# Replacements in a minibinder against a bacterial DUF6883 domain-containing protein

Target sequence: MKLPAAERAVIESAKIRDYLLSTSHPVGRFKAPFFASLGYTSANWHRLEADLRDLAISGDTEPGHDSPYGQKYEIRGTLKSPSGKLAEVVTIWIILFGGDVPQFVTAFPGETT

Starting binder: QRPEDFSADEWERLLNRIFEEAGSDEALSRALARYVPLYMRNPAFMRGFNRALRRHSDYLIFR

The predicted pose of the binder on its target:
Amino acid sequence: MKLPAAERAVIESAKIRDYLLSTSHPVGRFKAPFFASLGYTSANWHRLEADLRDLAISGDTEPGHDSPYGQKYEIRGTLKSPSGKLAEVVTIWIILFGGDVPQFVTAFPGETT
Amino acid sequence: QRPEDFSADEWERLLNRIFEEAGSDEALSRALARYVPLYMRNPAFMRGFNRALRRHSDYLIFR
């Protein structure tokens, strides 16, 4: 299925710069090496934002876990990274109750095993 | 029982407890630091970690 209102999805810059690419975020610092190995850096952080936005539009979407904050969605797809590497990722988005557009929550490597 | 022999389910249960019991961002970061550097190349660990993160992703909506 498709992410509702995917073309209007919100990705806060802090979720890229201060979470996914951060070396100090309590959780993100353990995921930043994965994105760095694909060629995403603080200098080209807009590229990661754009790639995640494209994934939200074209990716394989399923409903996510229940949340008291809203309706979550999981989107699996392939990143064509700046290094030329292809990587499968899973992304999580939420449409907050009372809202009408998805916002980005997190991303992590997809696993085939 | 050695941690390198844990299944993805066993890792997920441990990591869920870490998320549930952490009282602060610093406590969460410290607890994860005990495992992630050692086991990040272990496929069962990474499956468990990603499952726990998926379950506790509400933590990340506002952080």

All structures and outcomes here are computed predictions, untested by experiment.

## Design 1

The binder's A33, in helix 2, lay against target F30. A to S at position 33 was evaluated, and predicted binding was about as strong as that of the incumbent, the starting binder, which stayed. Serine kept the contact, suggesting room for a small polar group.

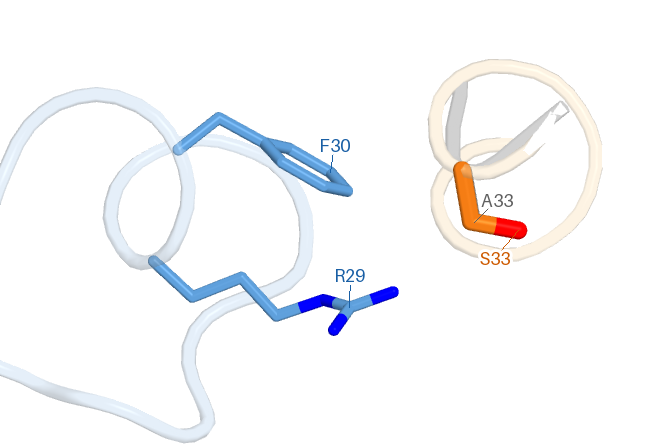
A to S at position 33 near target R29 and F30, with the old side chain gray, the new one orange and target residues blue. Only one of the repeated predictions is pictured each time, with dashes for its possible hydrogen bonds; only those that persist from model to model count as bonds in the text.

## Design 2

This design combined P to L at position 3, F to W at position 19 and A to S at position 33. P3 made no lasting target contact, F19 in helix 1 grazed target V27, and A33 met target F30. So edited, the binder was predicted to bind more strongly and became the incumbent. W19 rested against V27, and binder M40 gained contact with target P33. Since S33 alone had been neutral and L3 made no lasting contact, the larger tryptophan ring was the likeliest contributor, though it was not isolated.

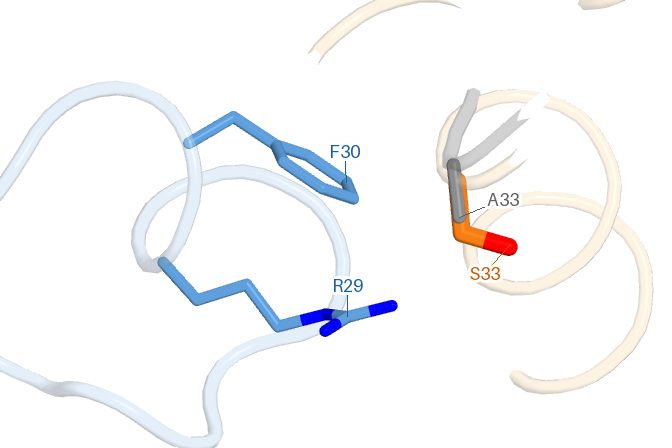
A to S at position 33, beside target R29 and F30.

## Design 3

Binder F49, in helix 3, only brushed target F30 and K31. With F to L at position 49, the model fell far below the incumbent. Leucine made no lasting target contact. Losing so light a touch hardly explained the drop; the ring may also have supported the binder's own helices.

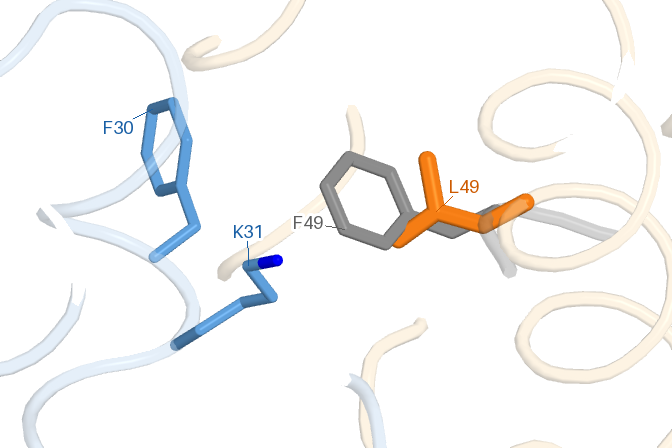
F to L at position 49, with target F30 and K31.

## Design 4

W to F at position 19 was evaluated with R to M at position 54. W19 had contacted target V27, while R54 in helix 3 lay against target F108 and formed a salt bridge with E74, close to the like-charged R76. Predicted binding was weaker than the incumbent's. F19 merely grazed V27, and methionine kept contact with E74 and F108 but could not form the salt bridge. Either loss could have mattered.

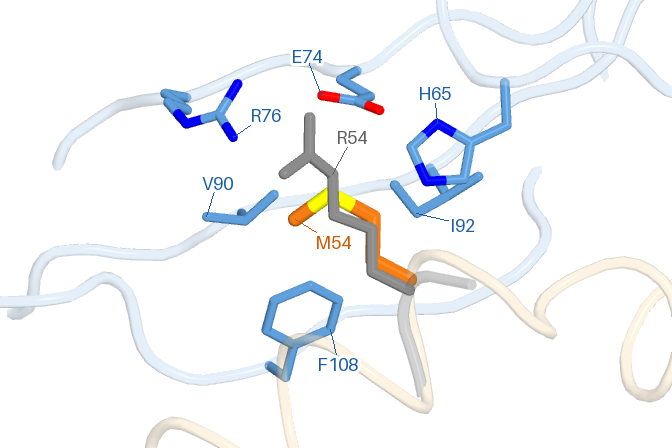
R to M at position 54 among target H65, E74, R76, I92 and F108.

## Design 5

The replacements were L to Y at position 32, which touched target F30, and N to M at position 50, which touched target F108. Together they were expected to weaken binding, so the incumbent remained. Both new residues kept those partners, but binder M40 lost target P33 and binder L53 lost target K31. The larger side chains may have displaced their neighbors.

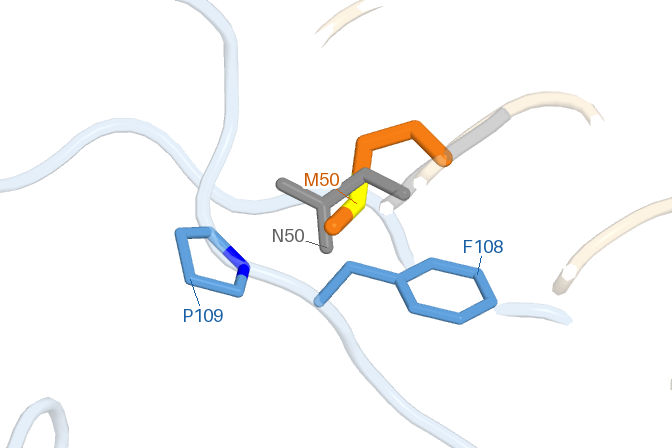
N to M at position 50, near target F108 and P109.

## Design 6

In helix 3, binder L53 met target K31 and F108, while D58 hydrogen-bonded to target S67, lay against Y69 and formed a salt bridge with K72. With L to V at position 53 and D to E at position 58, the model underperformed the incumbent. Valine only skimmed the target. Glutamate kept the salt bridge but lost the hydrogen bond and the Y69 contact, suggesting that length mattered as well as charge.

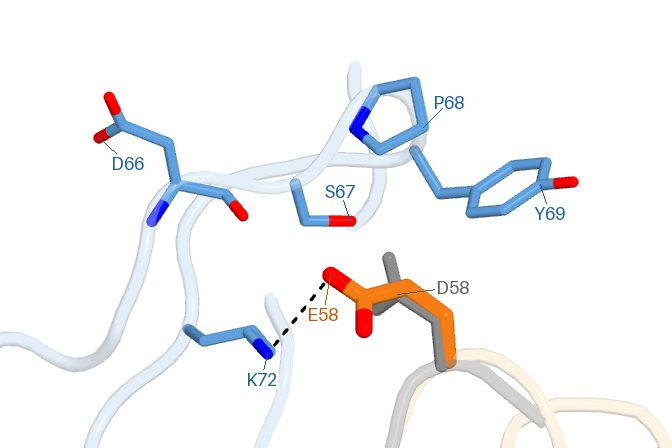
D to E at position 58, with target S67, Y69 and K72.

## Design 7

Binder S29, in helix 2, touched target P26 and hydrogen-bonded to R29. S to D at position 29 was evaluated, and computed binding was weaker than the incumbent's. Aspartate formed a salt bridge with R29, but the binder's D25, S33 and L53 lost contact with target P26, F30 and F108, respectively. The charge pair apparently did not repay the disturbed packing.

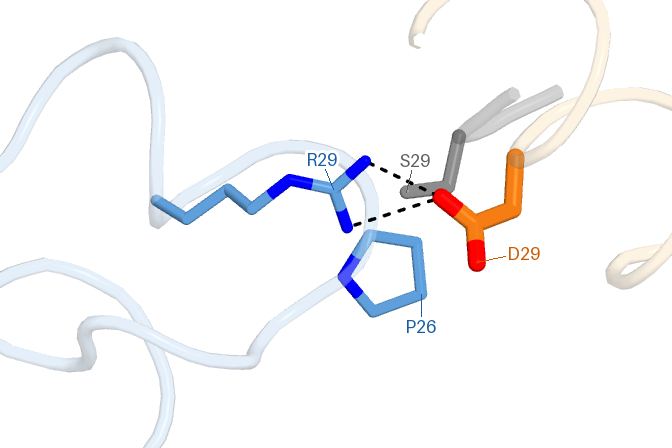
S to D at position 29, beside target P26 and R29.

## Design 8

This design carried L to F at position 32, L to I at position 53 and D to P at position 58. The old residues had met target F30, K31 and F108, and S67, Y69 and K72, respectively. Predicted binding fell far below the incumbent's, and the binder could not be placed reliably. Proline, which disrupts helices and lacks aspartate's charge, was a plausible but unconfirmed cause.

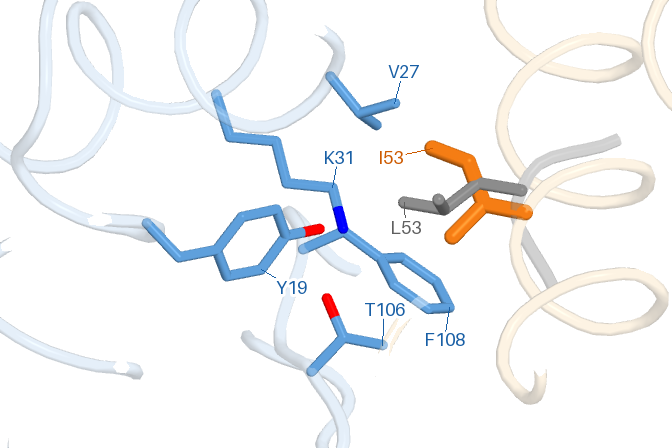
L to I at position 53 among target Y19, V27, K31, T106 and F108.

## Design 9

Binder W19 and S33 contacted target V27 and F30, respectively. With W to F at position 19 and S to D at position 33, the binder was predicted to trail the incumbent. D33 traded F30 for a salt bridge with target R29, and F19 lost V27. As in design 4, binder M40 lost target P33, hinting that tryptophan helped seat the binder.

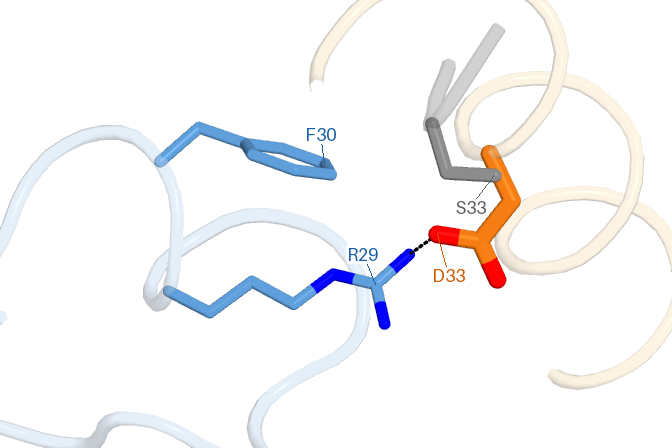
S to D at position 33, with target R29 and F30.

## Design 10

L to F at position 53 was evaluated with R to V at position 54. Both old residues had touched target F108, with L53 also meeting K31 and R54 pairing with E74. Modelled binding was weaker than the incumbent's. F53 additionally reached target V27 and T106, and V54 reached H65 and I92, but the salt bridge vanished. Broader nonpolar contact may not have compensated for leaving E74 without its partner.

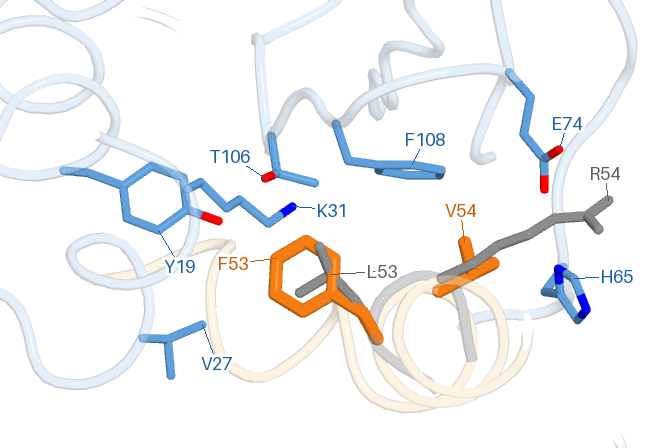
L to F at position 53 and R to V at position 54, near target K31, E74 and F108.

## Design 11

The replacements were A to G at position 31, which had no lasting target contact, and R to H at position 54, which paired with target E74 near R76. This binder was expected to bind more strongly and became the incumbent. H54 fitted against target H65, I92 and F108 and hydrogen-bonded to E74. It plausibly satisfied the acid while easing repulsion from R76, although a contribution from G31 could not be excluded.

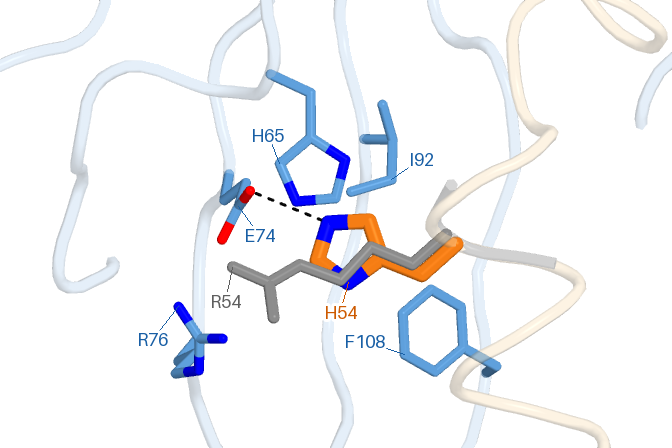
R to H at position 54 among target H65, E74, R76, I92 and F108.

## Design 12

Binder N50 touched target F108, H54 bonded to target E74, and L60 lay against target Y19 and T106. With N to L at position 50, H to Y at position 54 and L to H at position 60, the model ranked far below the incumbent. Y54 kept histidine's contacts, L50 added target P109, and H60 hydrogen-bonded to Y19, while binder R51 lost its salt bridge with target E111. These contacts did not clearly explain the drop, though burying a polar group at position 60 may have been costly.

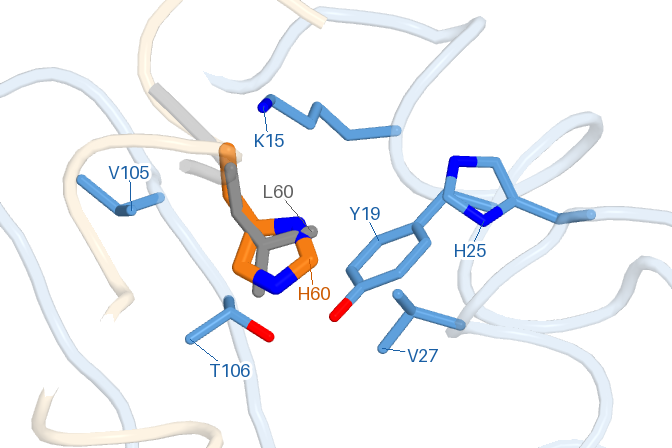
L to H at position 60, with target K15, Y19, V27, V105 and T106.

## Design 13

S to L at position 29 and D to L at position 58 were evaluated together. S29 had hydrogen-bonded to target R29, and D58 to target S67 while pairing with K72. Predicted binding was far weaker than the incumbent's, with no dependable placement of the binder. Leucine side chains could make none of those polar bonds, which probably removed two anchors.

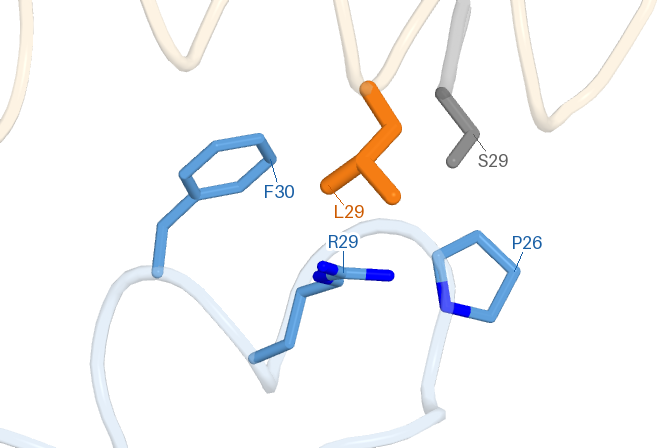
S to L at position 29, near target P26, R29 and F30.

## Design 14

Binder M46, in helix 3, had no lasting target contact. Edited by M to R at position 46, the binder was predicted to bind far more strongly and became the incumbent. R46 made no lasting contact either, but binder S33 and the S29 backbone gained hydrogen bonds to target R29, and binder Y35 reached target F30. The benefit seemed indirect, perhaps because a charged residue suited this position and helped helix 2 settle.

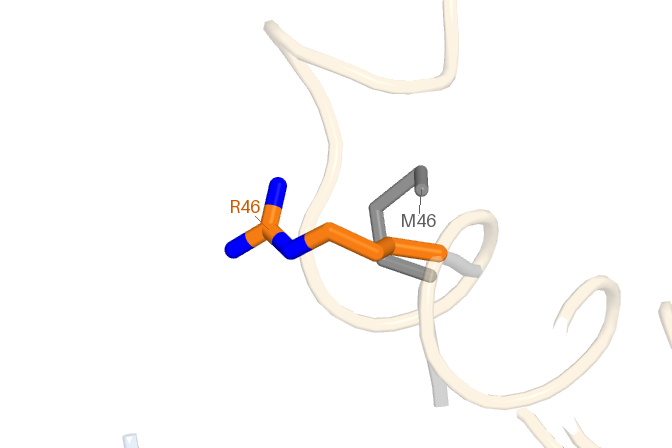
M to R at position 46, with no target residue close enough to draw.

## Design 15

Binder F45 lay against target F30, and L60 against target Y19 and T106. With F to H at position 45 and L to N at position 60, computed binding dropped far below the incumbent's. H45 only grazed F30, and N60 hydrogen-bonded to Y19 but lost T106. As in design 12, that bond may have been a poor substitute for hydrophobic packing, though neither replacement was isolated.

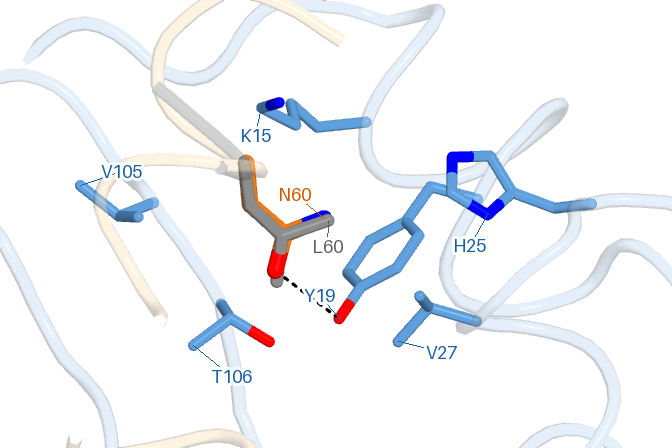
L to N at position 60 among target K15, Y19, V27, V105 and T106.

## Design 16

S to T at position 29 was evaluated with R to E at position 47. S29 had met target P26 and R29, and R47 had touched target E111. Predicted binding was weaker, and the incumbent stayed. Threonine kept only the backbone hydrogen bond to R29. E47 placed a negative charge beside E111, which lost its salt bridge with binder R51. Both a poorer fit and repulsion probably contributed.

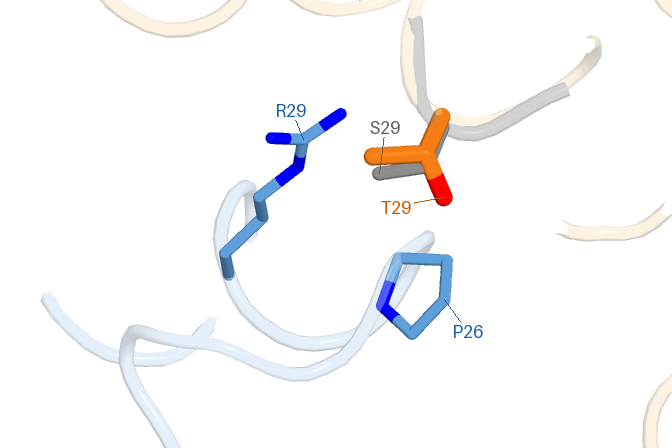
S to T at position 29, beside target P26 and R29.

## What the predictions favored

Design 14 was best overall, predicted to bind far more strongly than the starting binder through a confidently modelled interface. It carried forward L3, W19, G31, S33, R46 and H54.

Final binder: QRLEDFSADEWERLLNRIWEEAGSDEALSRGLSRYVPLYMRNPAFRRGFNRALHRHSDYLIFR

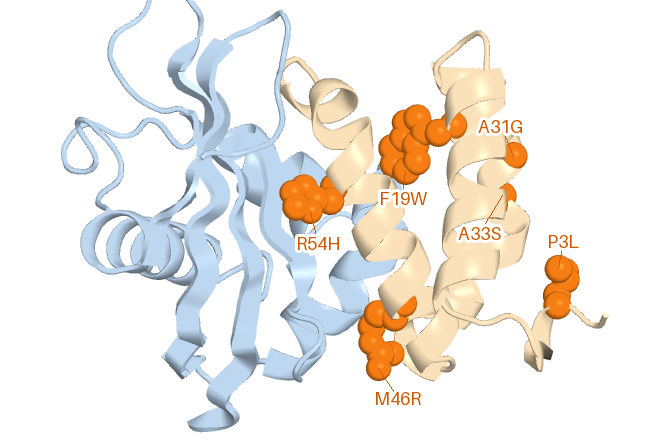
The final complex, with the target pale blue, the binder pale orange and side chains differing from the start as orange spheres.

The predictions favored a hydrophobic cradle around target F30, formed by binder L32, Y35, V36, Y39, F45 and F49, with tryptophan at position 19 against target V27. They favored leucine at position 53 against target K31 and F108, and at position 60 against target Y19 and T106.

The preferred polar anchors were compact: serines at positions 29 and 33 for target R29, asparagine at 50 for the backbone of target P109, histidine at 54 for target E74, and aspartate at 58 for target S67 and K72. Binder R47 and R51 complemented target E111, and arginine was strongly preferred to methionine at position 46 without directly engaging the target.

The clearest replacements to avoid were leucine at position 49 and aspartate at 29. Evidence from combined replacements also argued against polar residues at 45 and 60, nonpolar residues at 54 and 58, and acids at 33 and 47.